# Designing a minibinder against Protein Hit

The target is Protein Hit from Paeniglutamicibacter.

Target sequence: MLSFMDDQCVFCEIVSGGAAGHVVASNAHCVAFLDAAPINAGHTLVVPREHVRDIHGLDEVTSAAMFDLARRVANSLRESPLPCDGINLLMSNGKIAAQSVFHAHLHVVPRVENDGFGFVEAAKTGPTADELAATARLLRPGG

Starting binder sequence: RSLEEKRKELKERIFEILASSSGLNVDFDKLFDEMASAAKDVGVSEEDFLEFMEKTGQSEFAEDVLERIRR

Structure prediction before any mutation:
Amino acid sequence: MLSFMDDQCVFCEIVSGGAAGHVVASNAHCVAFLDAAPINAGHTLVVPREHVRDIHGLDEVTSAAMFDLARRVANSLRESPLPCDGINLLMSNGKIAAQSVFHAHLHVVPRVENDGFGFVEAAKTGPTADELAATARLLRPGG
Amino acid sequence: RSLEEKRKELKERIFEILASSSGLNVDFDKLFDEMASAAKDVGVSEEDFLEFMEKTGQSEFAEDVLERIRR
Repeated sequence: MLSFMDDQCVFCEIVSGGAAGHVVASNAHCVAFLDAAPINAGHTLVVPREHVRDIHGLDEVTSAAMFDLARRVANSLRESPLPCDGINLLMSNGKIAAQSVFHAHLHVVPRVENDGFGFVEAAKTGPTADELAATARLLRPGG
Repeated sequence: RSLEEKRKELKERIFEILASSSGLNVDFDKLFDEMASAAKDVGVSEEDFLEFMEKTGQSEFAEDVLERIRR
């Protein structure tokens, strides 16, 4: 009758157990599993159990559960024998931001000195105080 | 091979490509080339490829990959 299995994305299939994944933690709303092409050993993806394309589709409960699970994974990394001198939490939303799988996923990335990860930024002049105030007004309701 | 067998093989290959992408340092040229190569090897029509990409939530890449299939 209804077959939603034929319409699942790659992360949906990992969450449901339909595809191979290395789950390290979960909660009611999210699952954490290892990135298959890690920046460093222990690089983990925290994903909602329901298919949500990106950050704009997350409700308050799921986003809170996602961050809490990421926090737990970060603590596990720091307590493990895996090298971890720092943690980045990163989420890419949209192709322009390098999102390659359109199921929301929060990266938990253990970092070590000289591991080669980073973003390249063009040289630029910072905004003035007036420009910052104008930008902030655009984001606040009522100015 | 039947259409169903082709779709299954395409899914397996595309999902492996996507799962092997880090998602933070994505080389989109390599990603799209690999997806295009998988589609060509399997031998799906352009219509079937587009349907697959839409149903699996990857329609955002469909045009970029199709461009490479057509090269």

All structures and binding effects here are predictions from computer-modelled interfaces, not measurements.

## 1. F28D and F61R

The predicted outcome for F28D in helix 2 with F61R in helix 4, relative to the starting design, is a large loss. Originally, binder Phe28 rests on target Ala98, and binder Phe61 lies against target Lys95, Ser100 and Phe102. With both rings replaced by charged groups, the binder cannot be placed reliably. Lost nonpolar packing is a plausible cause, but neither mutation can be singled out. The starting design remains the current lead.

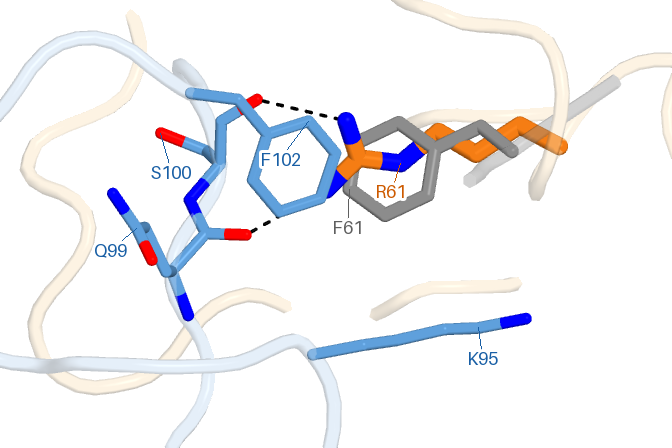
F61R is shown with the old side chain in gray, the new one in orange, and target Lys95, Gln99, Ser100 and Phe102 in blue. The close-ups each come from a single predicted structure, whose polar contacts are dashed; the discussion ignores those that don't recur across predictions.

## 2. F15Y

The computed effect of F15Y, in helix 1, is unfavorable. Binder Phe15 touches target Cys9, Val10 and Glu13. Tyrosine adds a hydrogen bond to the backbone of target Gln8 but gives up Cys9. The new bond may not repay the cost of taking a hydroxyl group out of water.

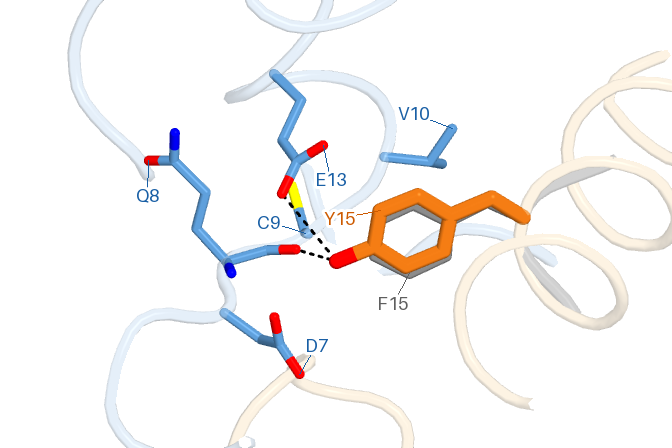
F15Y is shown with target Gln8, Cys9, Val10 and Glu13.

## 3. K11E

The K11E variant is predicted to bind less strongly than the current lead. Binder Lys11, in helix 1, forms a salt bridge with target Glu13. Glutamate puts a negative charge beside that same acid, probably turning attraction into repulsion. Binder Gln58 also loses its hydrogen bond to the backbone of target Ser100.

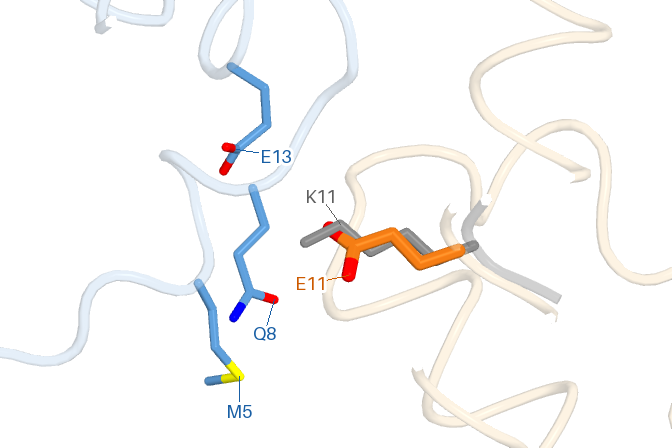
K11E is shown with target Met5, Gln8 and Glu13.

## 4. L24E

For L24E, the modelled outcome against the current lead is a loss. Leu24, in a binder loop, nestles against target Leu90, His107 and Phe117. Glutamate still reaches Leu90 and Phe117, and it hydrogen-bonds to target Ser92 and His107. Burying a carboxylate among nonpolar groups likely costs more than these bonds return.

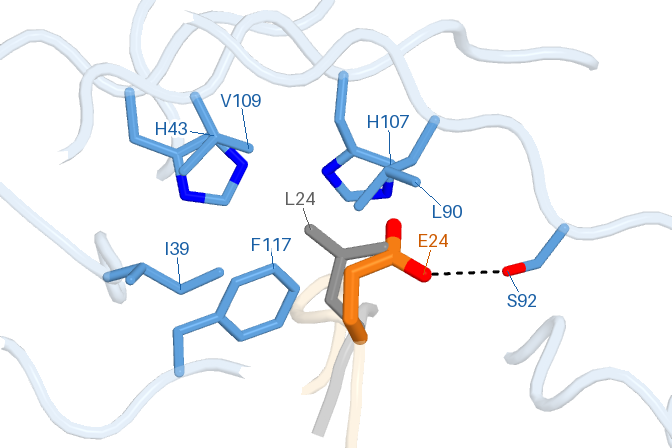
L24E is shown with target Leu90, Ser92, His107 and Phe117.

## 5. L18F and D64T

Together, L18F and D64T have a strongly unfavorable predicted effect. In the current lead, Leu18 of helix 1 meets target Val10, and Asp64 of helix 4 forms a salt bridge with target Lys95. The variant yields no trustworthy bound arrangement. The larger ring may crowd the interface, and threonine cannot supply the negative charge, but their contributions cannot be separated.

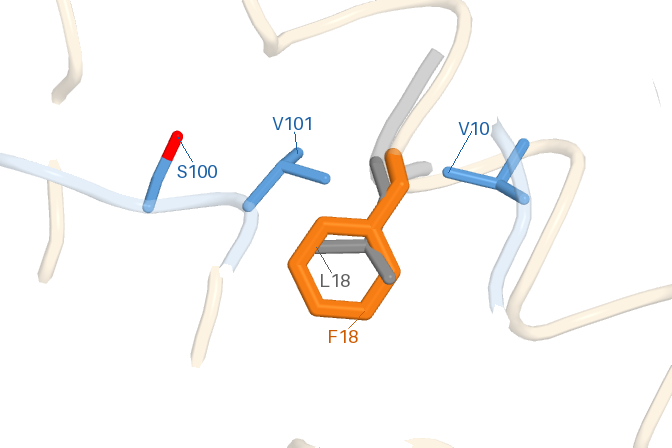
L18F is shown with target Val10, Ser100 and Val101.

## 6. F32L

With F32L, the design is expected to bind more weakly than the current lead. Binder Phe32, in helix 2, leans on target Lys95, whose long hydrocarbon stem can serve as a packing surface. Leucine makes no lasting target contact, and the bond from binder Gln58 to target Ser100 disappears. The ring may help position its neighbors as well as touching the target.

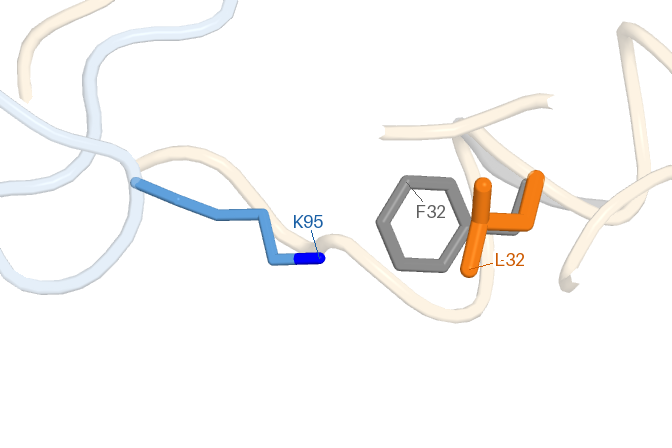
F32L is shown with target Lys95.

## 7. N25Q

Compared with the current lead, N25Q is a wash in the prediction. Asn25, in the binder loop, only grazes target Phe117 and Gly118, whereas the longer glutamine settles against Phe117. Closer contact brings no evident benefit, and the mutation is not kept.

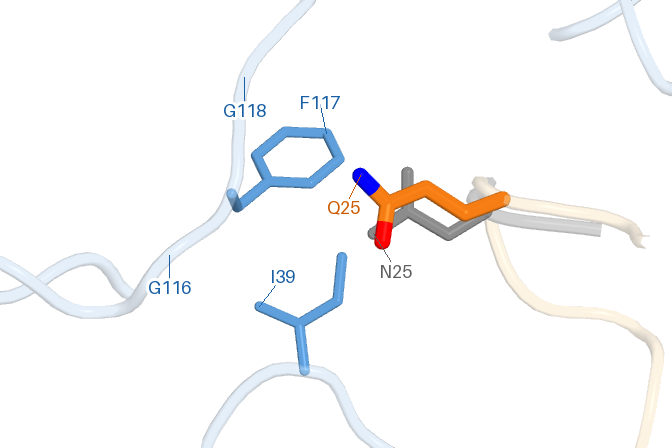
N25Q is shown with target Ile39, Phe117 and Gly118.

## 8. L31F

The modelled effect of L31F on binding is unfavorable. Either side chain at this helix 2 position merely brushes target Ser100, so direct contact does not explain the result. Elsewhere, binder Phe32 leaves target Lys95 and binder Gln58 loses its bond to target Ser100, suggesting that the added bulk shifts the binder's helices.

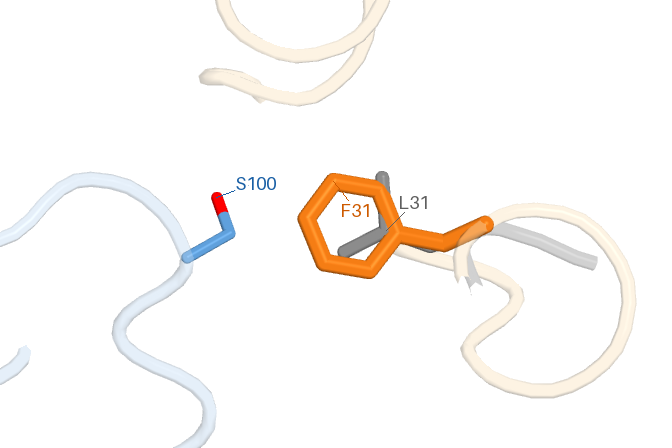
L31F is shown with target Ser100.

## 9. S20N

The S20N variant is predicted to bind about as strongly as the current lead. At this position in helix 1, serine and asparagine both skim target Ala36 and Ala37, whose methyl side chains offer an amide no hydrogen-bonding partner. The binder keeps Ser20.

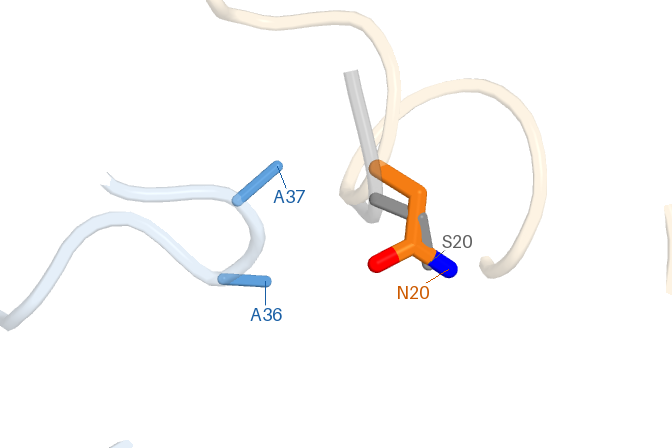
S20N is shown with target Ala36 and Ala37.

## 10. L24P and T56I

The computed outcome for L24P with T56I, against the current lead, is a gain. In the binder loop, Pro24 retains leucine's contacts with target Leu90, His107 and Phe117 and adds Ile39. The backbone of nearby binder Ser22 gains a hydrogen bond to target His107. In helix 3, binder Ile56 rests against target Gln8, which threonine hardly reaches.

Proline may steady the loop while keeping it nonpolar, and isoleucine offers more packing surface, but neither is tested alone. Both are carried forward in the new current lead.

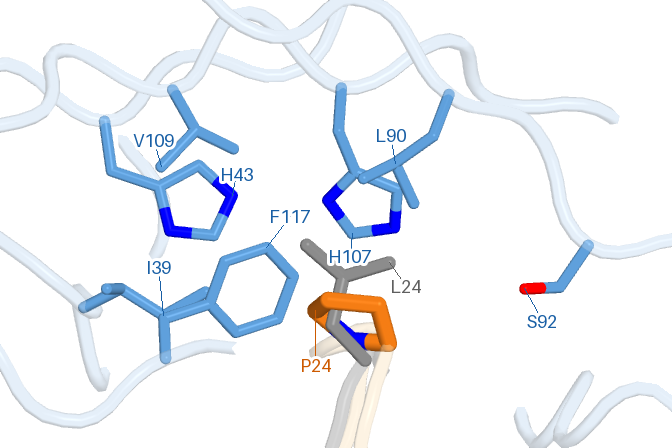
L24P is shown with target Ile39, Leu90, His107 and Phe117.

## 11. D27N and F61L

D27N with F61L has essentially no predicted effect on binding. Binder loop position 27 makes no persistent target contact as either residue. Binder Leu61 keeps target Lys95 and Phe102 but no longer reaches Ser100. This suggests that a nonpolar side chain can serve here without being aromatic, although D27N could mask a cost. Neither mutation is kept.

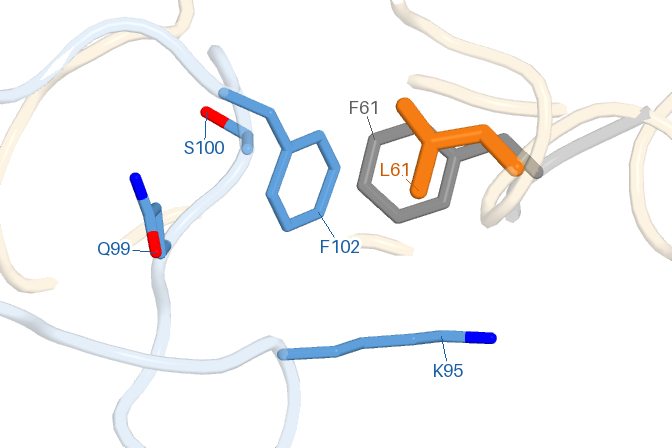
F61L is shown with target Lys95, Ser100 and Phe102.

## 12. A19L

The A19L design is expected to bind more strongly than the current lead. Binder Ala19, in helix 1, scarcely reaches target Val10, Asp35 and Ala36. Leucine extends onto target Val10 and Phe11, plausibly filling hydrophobic space that a methyl group leaves open. The improvement comes despite losses elsewhere, including a salt bridge from binder Arg7 to target Asp7. This design becomes the current lead.

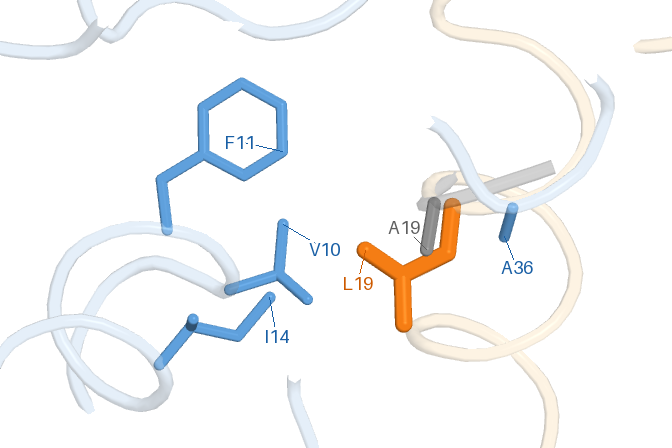
A19L is shown with target Val10, Phe11, Ile14 and Ala36.

## 13. F15V

Set against the current lead, F15V gives a predicted loss. Binder Phe15 now spans target Val10 and Glu13, while the shorter valine reaches only Val10. Taken with F15Y, this suggests that the site prefers a large side chain without a polar tip.

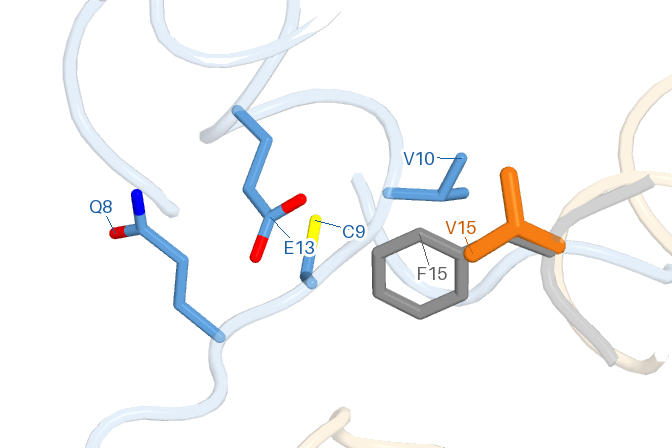
F15V is shown with target Val10 and Glu13.

## 14. F52Y and F61H

The computed effect of F52Y with F61H is strongly unfavorable. In helix 3, binder Tyr52 keeps phenylalanine's contact with target Phe4 and adds Asp7. Binder His61 stays against target Lys95 and Phe102 and trades packing against Ser100 for a hydrogen bond to its backbone. Meanwhile, binder Gln58 loses its bonds to the backbones of target Ser100 and Phe102.

Histidine may displace Gln58, which would fit a preference for nonpolar residues at position 61. However, every substitution there comes with a second mutation, so the cause remains uncertain.

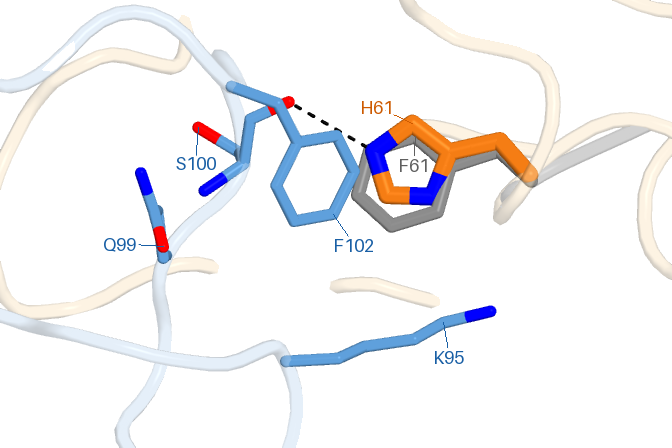
F61H is shown with target Lys95, Ser100 and Phe102.

## 15. K55R

The K55R variant is modelled as binding about as well as the current lead. Binder Lys55, in helix 3, sits at the fringe of target Phe4, Met5, Asp7, Gln8 and Cys9. Arginine preserves the charge and only glances off Asp7 and Gln8, which may be why little changes. Lysine stays.

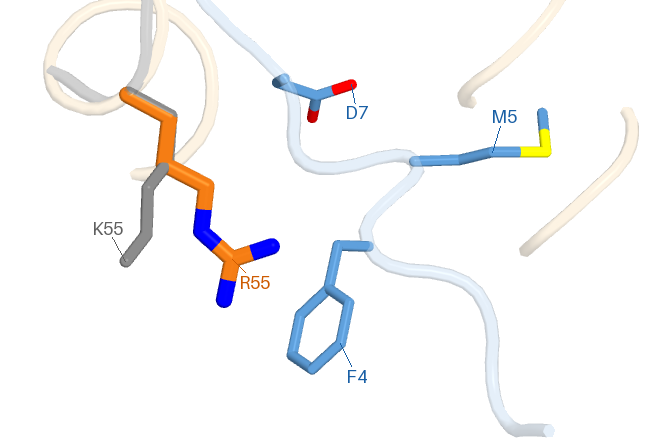
K55R is shown with target Phe4, Met5 and Asp7.

## 16. S20Q

For S20Q, the predicted comparison with the current lead is a wash. Binder Ser20 lightly touches target Ala37, and glutamine makes similarly faint contact with Ala36 and Ala37. As with S20N, a longer polar side chain seems to find nothing useful, and it is not adopted.

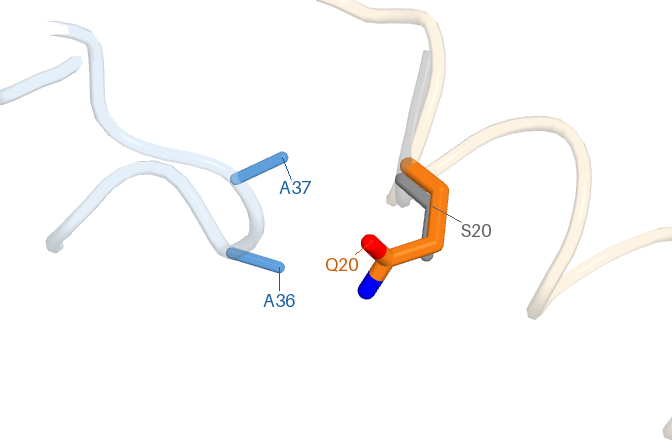
S20Q is shown with target Ala36 and Ala37.

## 17. R7V

The expected effect of R7V on binding is roughly neutral. Binder Arg7, in helix 1, hydrogen-bonds to the backbone of target Leu2 and lies along Ser3 and Phe4. Valine loses the bond but sits against target Leu2 and Phe4, as binder Leu3 now does too. New nonpolar packing may offset what is lost. The mutation is not carried forward.

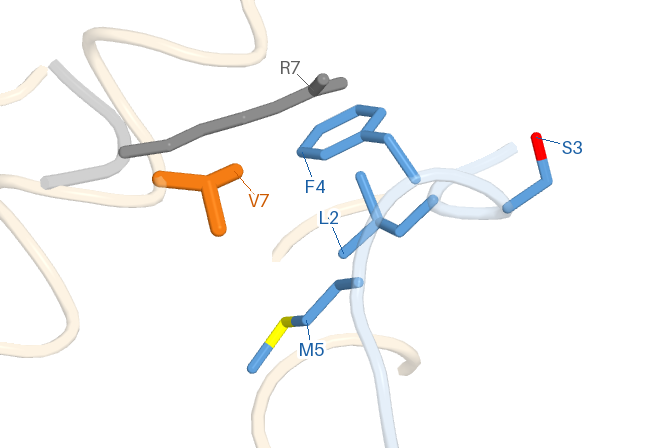
R7V is shown with target Leu2, Ser3 and Phe4.

## The final design

The best design overall is design 12, which carries A19L, L24P and T56I and is predicted to bind far better than the starting design.

Final binder sequence: RSLEEKRKELKERIFEILLSSSGPNVDFDKLFDEMASAAKDVGVSEEDFLEFMEKIGQSEFAEDVLERIRR

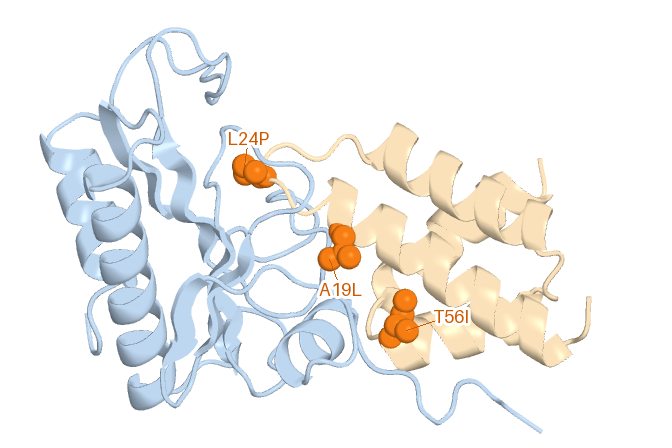
The final complex is shown with the target in pale blue, the binder in pale orange, and side chains that differ from the start as orange spheres.

## What this target wants from a binder

The predictions favor hydrophobic coverage around target Val10 and Phe11, supplied by binder Phe15, Leu18 and Leu19. A19L is the only mutation that improves the prediction on its own. Beside this patch, binder position 11 is best kept positive, facing target Asp7 and Glu13.

In the binder loop, the models favor a nonpolar residue at position 24, with proline meeting target Ile39, Leu90 and Phe117, though it shares its credit with binder Ile56. Nearby, binder Ser22 hydrogen-bonds to target Asp35 and His107.

Along the target loop from Lys95 to Phe102, the favored arrangement has nonpolar packing from binder Phe28, Phe32 and Phe61, and backbone recognition by binder Gln58. Every design seen to lose the bond from Gln58 to target Ser100 fares worse. Binder Glu60 and Asp64 complement target Arg53 and Lys95, respectively.

The predictions argue against like charges near target Glu13, charged or polar groups in the nonpolar patches, smaller side chains at binder positions 15 and 32, and extra bulk at 31. The substitutions tried at binder positions 7, 20, 25 and 55 make little difference. A new hydrogen bond is not enough by itself: the designs with Tyr15, Glu24 or His61 all form new ones, yet all are predicted to bind more weakly.